# Side-chain swaps in a minibinder against a bacterial globin

The target is a bacterial globin.

Target sequence: MELIISYFEPGARPEVTMPDKKLYEVLKEEGVRKLVGDHYACLRKSDISHLFPPDDAAFDLVTKHSADFFIQILGGPSYFNQNRGNPMLIKRHAPFTINPEGRVTWLQCYQEVLSKLQIDPVLILSFWNYINVFSHWMINTDNKTDPNTSGNPSSFKFSR

Starting minibinder sequence: MKKYPFYYFEQMIEELFDLFKEFGSADDVIAELYDRAENATSDEERRMYLAMAENVELMKKRAEEN

The predicted pose of the binder on its target:
């Protein structure tokens, strides 16, 4: 199975759908926490690691928030809506700093961790489609005027 | 302590976390996000708030499925 990073025209808003909730039935809470934790470990070693907290406690906290978010997105318990932990100190109007290359790195880390799952590829693809399309929604406001590295969708496989 | 500019998904997640702490319900969070989108000072900011609201709408739909 090949997970392809999609590129769309600037300003495009392709339809996004929720991942298949059967994925949560297979992964369970522990499986989702491992998946997100492995993704964050990959991010921490990546070219975008400087965008994440260097402190272990703060890093673990944002990892937990992301896991709680995806647990709920997949149809699990509503921890994210009910979480009373310490939030990150991000202001409501903090600038959004994503760029197209950061999206690619972020998605490549999910390619790596998803490729290791031994589950129905259709369920994996449903999760991939959500993050692949939705991450593009965010960068379609990049408004870059320079030549760029954008092009046809490409796949990037972990180490082979 | 420094603020770290996260990627879009992580920033969205942290801002939604704070919104749910402040407002306590999905309907109130969605209303706030639409209000922020209406008052946004850039197309990027506006689209970000609309995308966040769409995610909360999808979260509500998922919860209603069971």
């Amino acid at each position: 199975m090949e997970l392809i990073i999609s590129y769309f025209e600037p300003g495009a808003r392709p339809e996004v759908t929720m991942p298949d909730k059967k994925l949560y039935e297979v992964l369970k809470e522990e499986g989702v926490r491992k998946l997100v934790g492995d993704h964050y470990a990959c991010l921490r070693k990546s070219d975008i690691s400087h965008l994440f907290p260097p402190d272990d406690a703060a890093f673990d906290l944002v990892t937990k928030h992301s896991a709680d978010f995806f647990i709920q997105i997949l149809g699990g318990p509503s921890y994210f809506n009910q979480n009373r932990g310490n939030p990150m100190l991000i202001k409501r109007h903090a600038p959004f700093t994503i760029n197209p290359e950061g999206r690619v790195t972020w998605l490549q880390c999910y390619q790596e961790v998803l490729s290791k799952l031994q589950i129905d590829p259709v369920l994996i693809l449903s999760f991939w489609n959500y993050i692949n399309v939705f991450s593009h929604w965010m960068i379609n406001t990049d408004n870059k005027t320079d030549p760029n590295t954008s092009g046809n969708p490409s796949s990037f496989k972990f180490s082979r | 302590m420094k603020k770290y500019p996260f990627y879009y998904f992580e920033q969205m997640i942290e801002e939604l976390f704070d919104l749910f702490k402040e407002f306590g319900s999905a309907d109130d969070v969605i209303a706030e996000l639409y209000d922020r989108a209406e008052n946004a000072t850039s197309d990027e900011e506006r689209r970000m708030y609309l995308a966040m609201a769409e995610n909360v709408e999808l979260m509500k739909k998922r919860a209603e499925e069971n």

All structures and effects on binding described here are computed, not measured, and reflect a prediction model's judgement of the interface.

## The faces of helices 1 and 3

The first variant carries two swaps in binder helix 3, Ala51→Tyr and Leu58→Trp. Ala51 sits against target Phe134, Trp137 and Met138, and Leu58 against target Met18. By the model, this variant is less likely to bind than the starting design, which remains the incumbent. No reliable pose emerges, so crowding by one or both large rings is only a conjecture.

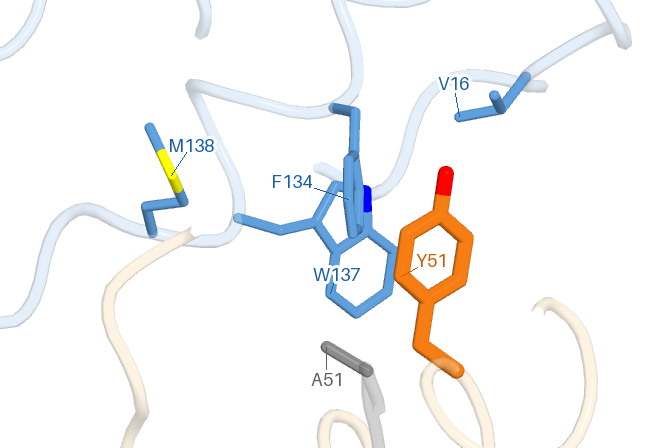
Ala51→Tyr near target Phe134, Trp137 and Met138, with the old side chain gray, the new one orange and target residues blue. In every panel, a dashed line is a polar contact in that particular model; the text counts only contacts that most of the models share.

In helix 1, Glu14→Asp shortens a side chain that hydrogen-bonds to target His65, while Asp18→Met replaces one that grazes target Pro87, Met88 and Ile90. The model finds binding less likely and cannot place the variant with confidence. Aspartate keeps the charge but may fall short of the histidine, although the methionine could also be responsible.

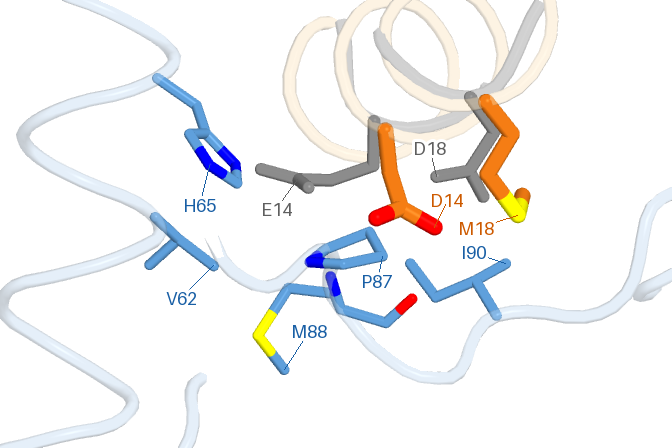
Glu14→Asp and Asp18→Met, laid onto the incumbent's pose, near target His65, Pro87, Met88 and Ile90.

Leu16→Ile and Phe20→Ile alter two residues resting on target Phe80, the second also touching target Asn81. Binding is predicted to be less likely, and the pose is uncertain. Isoleucine branches close to the backbone and may cover the target's ring less well.

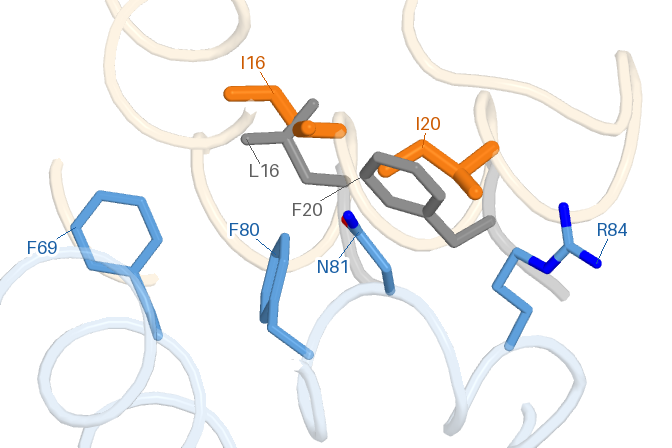
Leu16→Ile and Phe20→Ile beside target Phe69, Phe80 and Asn81.

Glu14→Leu removes the hydrogen-bond partner of target His65, and Tyr49→Leu changes a helix 3 residue in faint contact with target His93. This pair is less likely to bind, by the model. With no dependable structure to inspect, loss of the histidine bond is a plausible but unproven cause.

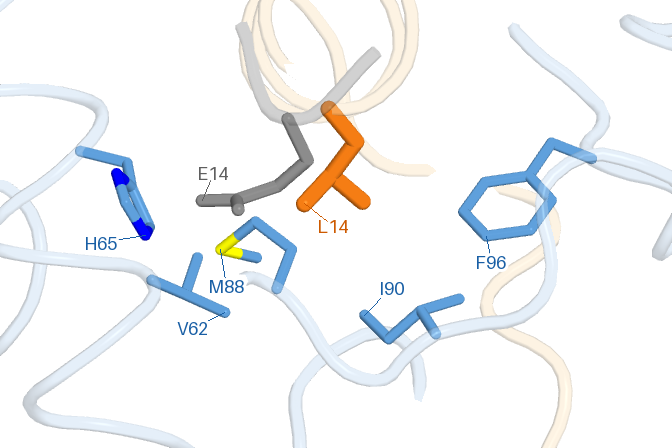
Glu14→Leu beside target His65, Met88 and Ile90.

## The N-terminal loop and neighbouring helices

Glu10→Ala and Gln11→Lys replace two polar residues of helix 1. Glu10 hydrogen-bonds to target Tyr40 and Trp106, and Gln11 to the backbone of target Ala94. The modelled likelihood of binding is about unchanged, and the incumbent stays. The alanine touches target Phe52, and the lysine lies against target Phe96. The original bonds may bring little net gain, since polar groups must shed water to form them, or the new packing may offset their loss.

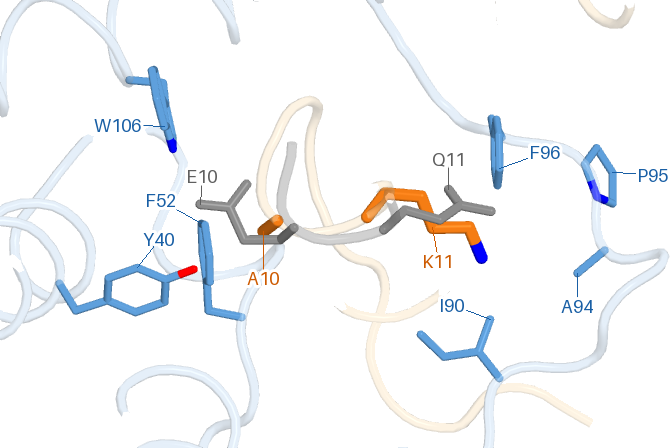
Glu10→Ala and Gln11→Lys among target Tyr40, Phe52, Ala94, Phe96 and Trp106.

The next variant combines Phe6→Leu, in the N-terminal loop, with Phe17→Leu, in helix 1. Phe6 contacts target Phe52, Pro53, Val62 and Ile90, while Phe17 contacts target His65, Phe80, Asn83, Asn86 and Pro87. The model judges the variant more likely to bind, and it becomes the incumbent. Leu6 retains target Pro53 and Val62, and Leu17 retains target His65, Phe80 and Asn83. Binder Tyr7 gains hydrogen bonds to the backbone of target Leu51 and Gly102, suggesting that smaller side chains let the loop settle more favorably.

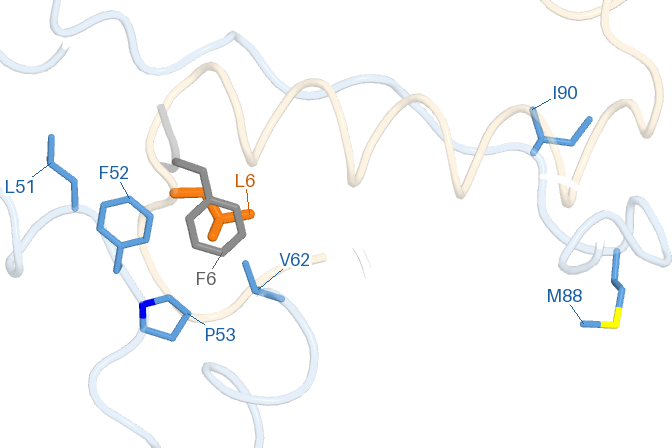
Phe6→Leu near target Phe52, Pro53, Val62 and Ile90.

In helix 3, Asn55→Arg accompanies Lys61→Gly. Asn55 hydrogen-bonds to target Tyr130 and lies against target Phe134, whereas Lys61 only brushes target Met18. Binding becomes far less likely in the model, and no trustworthy pose results. Arginine may be too long for the asparagine's site, and glycine may destabilize the helix.

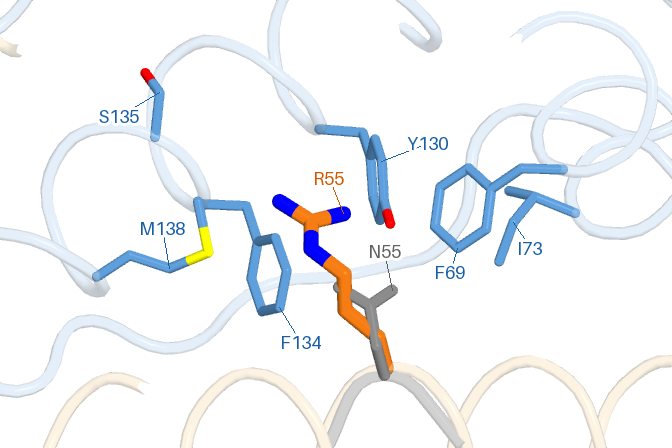
Asn55→Arg, overlaid on the incumbent's pose, near target Phe69, Tyr130 and Phe134.

Tyr4→Leu, Tyr8→Ser and Met48→Ala shrink three side chains. Tyr4 lies on target Pro53, Pro54, Asp55 and Ala58; Tyr8 touches target Met138 and Ile139 and bonds to the backbone of target Ser135; Met48 meets target Phe96 and Met138. By the model, the variant is about as likely to bind as the incumbent, and it is not kept. Leu4 has no lasting contact, Ser8 only skims the surface, and Ala48 retains target Phe96. The removed bulk appears dispensable.

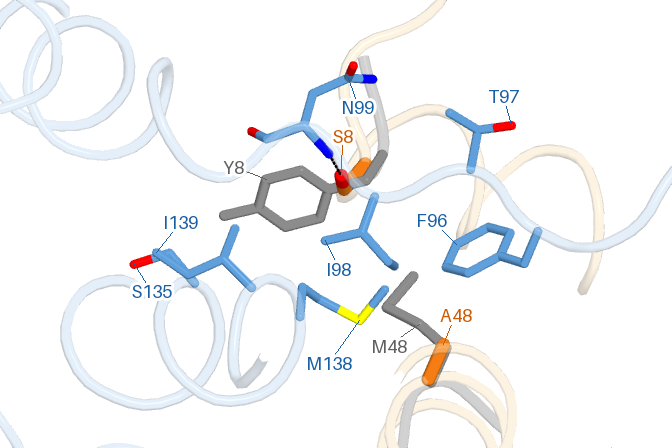
Tyr8→Ser and Met48→Ala near target Phe96, Ser135, Met138 and Ile139.

## The central aromatic surface and its rim

Phe9→Tyr and Ile13→Trp enlarge two helix 1 residues. Phe9 nestles among target Phe70, Trp106, Phe134, Ser135 and Met138, and Ile13 among target His65, Ser66, Phe69 and Phe80. The model rates binding far less likely and offers no convincing placement. This largely nonpolar surface may lack room for tryptophan or a partner for a buried hydroxyl.

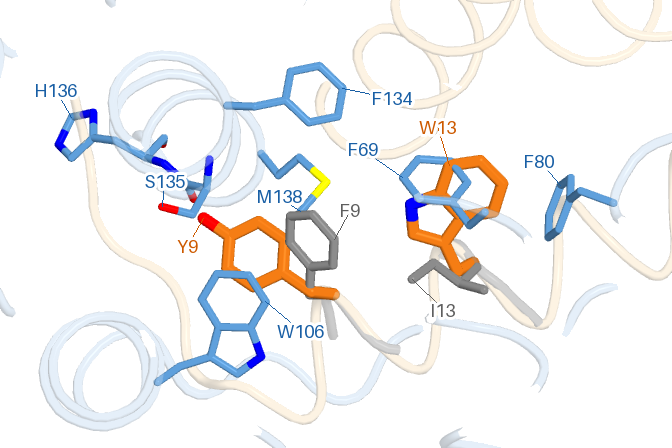
Phe9→Tyr and Ile13→Trp, laid onto the incumbent's pose, among target Phe69, Phe80, Trp106 and Phe134.

Phe20→Leu takes a ring away from target Phe80 and Asn81, and Leu58→Gln makes a neighbour of target Met18 polar. The result is far less likely to bind, by the model. Its pose is unresolved, but either swap could weaken hydrophobic packing at the rim.

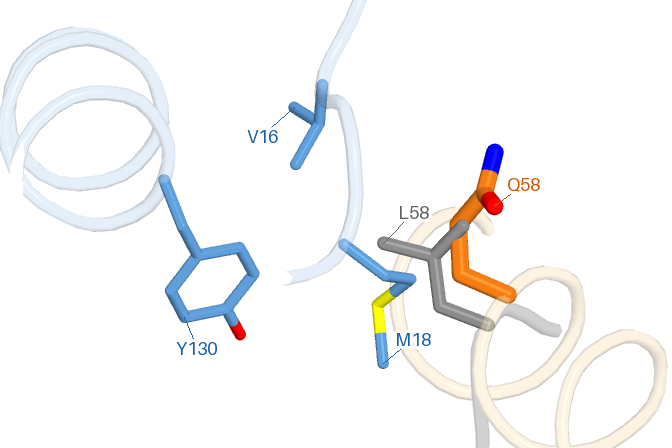
Leu58→Gln near target Val16, Met18 and Tyr130.

Ala26→Asn in helix 2 comes with Asp43→Pro and Leu58→Phe in helix 3. Of the old residues, only Leu58 steadily touches the target, at Met18. Binding is predicted to be more likely, and all three swaps enter the incumbent. Phe58 spreads across target Val16, Thr17, Met18 and Tyr130, Asn26 hydrogen-bonds to target Asn81, and Pro43 makes no steady contact. The broader packing and the new bond may both contribute.

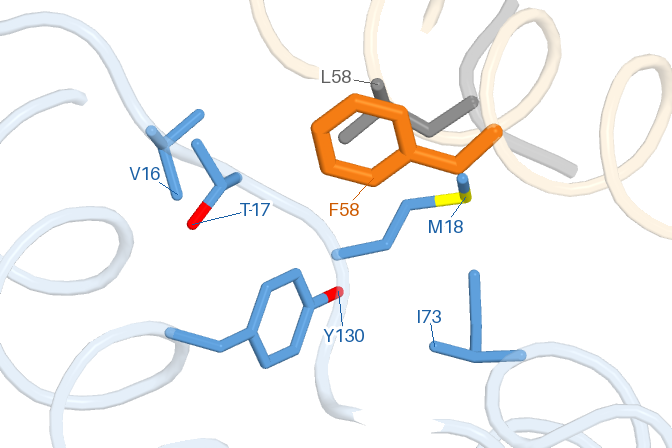
Leu58→Phe beside target Val16, Thr17, Met18 and Tyr130.

Glu14→Asn and Asn26→Ser change the hydrogen-bond partners of target His65 and Asn81, respectively. The model considers this variant less likely to bind. Ser26 preserves its bond, but Asn14 leaves the histidine for target Met88 and Ile90. Suspicion therefore falls on position 14, where aspartate and leucine also accompany poorer predictions, though never as lone swaps.

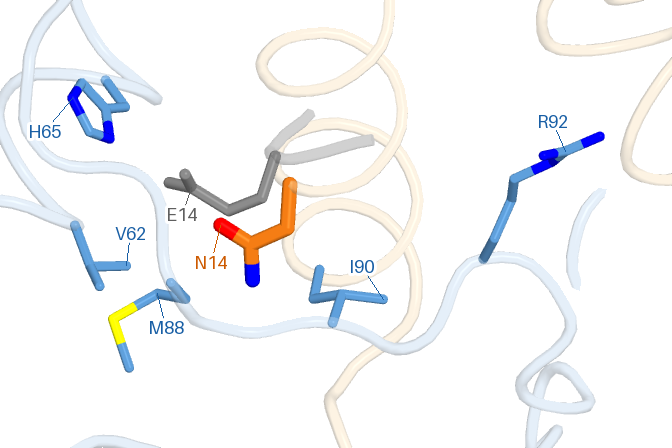
Glu14→Asn near target His65, Met88 and Ile90.

Phe9→Ala and Glu10→Phe move a ring one position along helix 1. Phe9 contacts target Phe69, Phe70, Trp106, Phe134 and Met138, and Glu10 bonds to target Tyr40 and Trp106. Modelled binding is less likely. The binder shifts, with Ala9 touching only target Trp106 and Phe134, and Phe10 lying on target Leu51 and Phe52. Because an earlier variant tolerates losing Glu10, the vacated space at position 9 or the added bulk at 10 seems a likelier cause than the missing bonds.

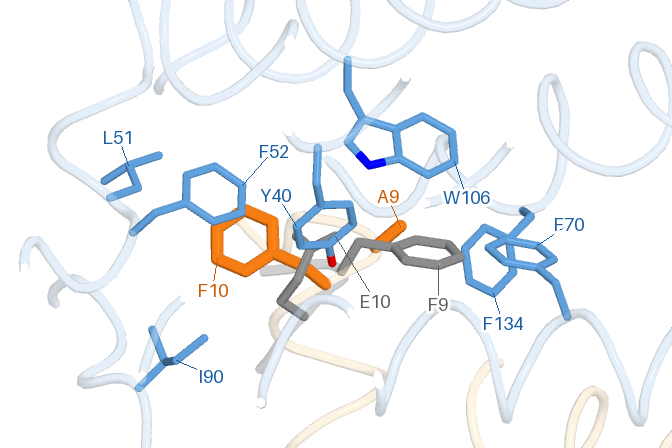
Phe9→Ala and Glu10→Phe among target Tyr40, Phe52, Trp106 and Phe134.

## Helix 3 and the target loops around Leu51 and Phe96

Glu54→Leu changes a residue lying on target Trp137, and Met59→Leu one set among target Phe69, Gln72, Ile73 and Phe80. By the model, the pair is more likely to bind, and both swaps are carried forward. Leu54 reaches target Val16 as well as the tryptophan. Leu59 keeps the methionine's neighbours, and its backbone hydrogen-bonds to target Gln72. Leucine may suit these nonpolar patches better than a charged glutamate or a flexible methionine.

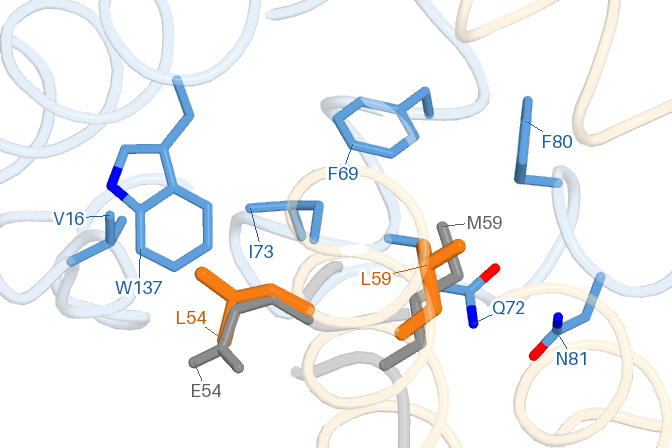
Glu54→Leu and Met59→Leu near target Val16, Gln72, Phe80 and Trp137.

Lys3→Glu, Tyr7→Lys and Phe58→Gln span the loop and helix 3. Lys3 hardly reaches target Leu89. Tyr7 contacts target Ile48, Leu51, Phe52, Gly102 and Trp106, and bonds to the target backbone at Leu51 and Arg103. Phe58 covers target Val16 to Met18 and Tyr130. The model makes this variant far less likely to bind. Glu3 touches target Ile90, Lys7 retains only packing against target Leu51, and Gln58 touches target Met18 and bonds to target Tyr130. Losing one or both rings probably outweighs that new bond.

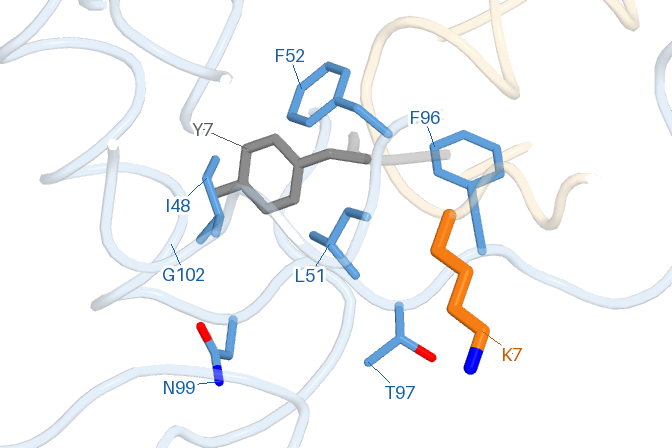
Tyr7→Lys near target Ile48, Leu51, Phe52 and Gly102.

Tyr8→Ser returns, now with Ala51→Val. In the incumbent, Tyr8 touches target Ile98, and Ala51 touches target Phe134 and Trp137. Binding is more likely, by the model, and this variant takes over. Ser8 meets target Phe96 and Met138 and bonds to the backbone of target Thr97, while Val51 adds target Met138 to its contacts. Valine may fill a space too small for tyrosine, but neither swap is tested alone.

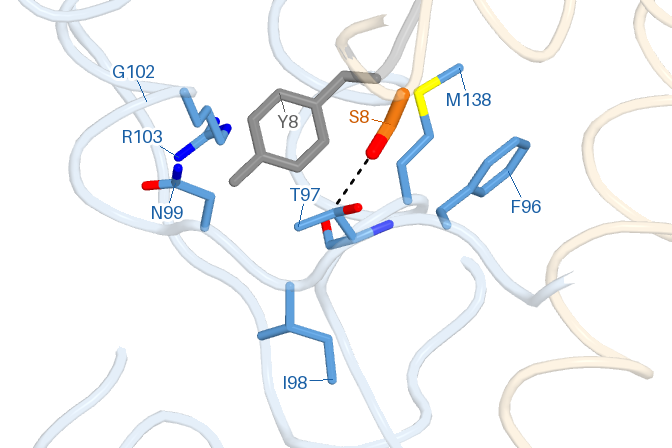
Tyr8→Ser near target Phe96, Thr97, Ile98 and Met138.

In helix 1, Met12→Arg replaces a residue enclosed by target Phe69, Phe96 and Met138, and Glu15→Ser one touching target Lys91. The predicted chance of binding drops sharply, so the incumbent stands. In the displaced pose, Arg12 contacts target Met138 and bonds to its backbone but loses both phenylalanines, while Ser15 merely grazes target Ile90. A charge in this hydrophobic site is the likelier cause.

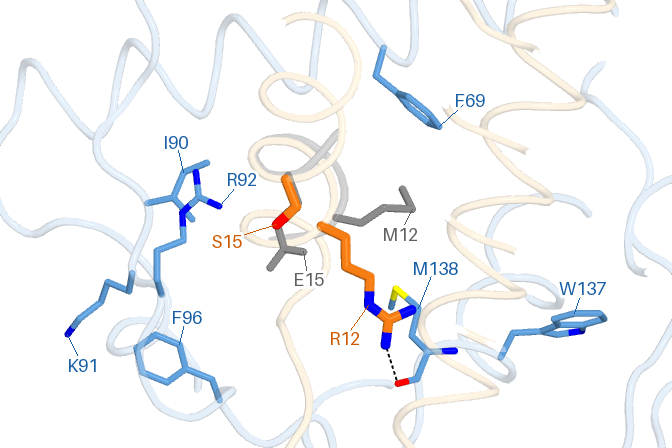
Met12→Arg and Glu15→Ser near target Phe69, Lys91, Phe96 and Met138.

## The interface as a whole

The best design carries Phe6→Leu, Tyr8→Ser, Phe17→Leu, Ala26→Asn, Asp43→Pro, Ala51→Val, Glu54→Leu, Leu58→Phe and Met59→Leu. By the model, it is far more likely to bind than the starting design, and its interface is confidently predicted.

Final sequence: MKKYPLYSFEQMIEELLDLFKEFGSNDDVIAELYDRAENATSPEERRMYLVMALNVEFLKKRAEEN

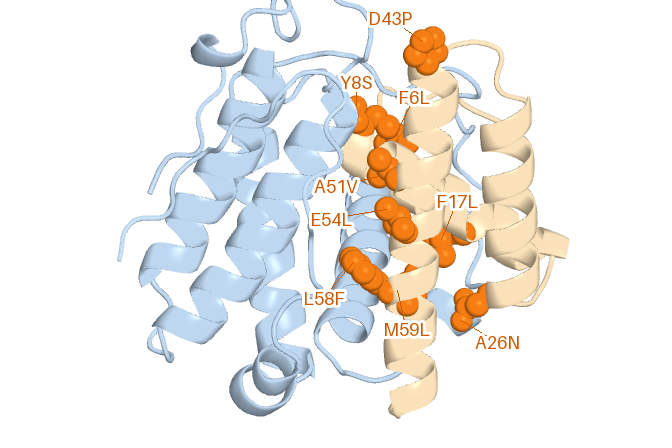
The whole final complex, with the target pale blue, the binder pale orange and side chains that differ from the start as orange spheres.

The predictions favor a closely fitted hydrophobic face, although grouped swaps make each positional preference an inference. In the binder's loop and helix 1, this means aromatic Tyr7 and Phe9 near target Trp106, nonpolar Met12 and Ile13 against target Phe69, and Phe20 on target Phe80. Leucine serves at binder positions 6 and 17. In helix 3, the favored set is Val51 and Leu54 against target Phe134 and Trp137, Phe58 across target Met18 and Tyr130, and Leu59 beside target Ile73. The polar binder residues most worth retaining appear to be Glu14, paired with target His65, and Asn55, paired with target Tyr130.

Binder positions 4, 8 and 48 seem tolerant of smaller side chains. The predictions disfavor variants with arginine at 12 or 55, very large rings at 13 or 51, replacements for Phe9 or Glu14, or nonaromatic residues in place of the rings at 7, 20 and 58.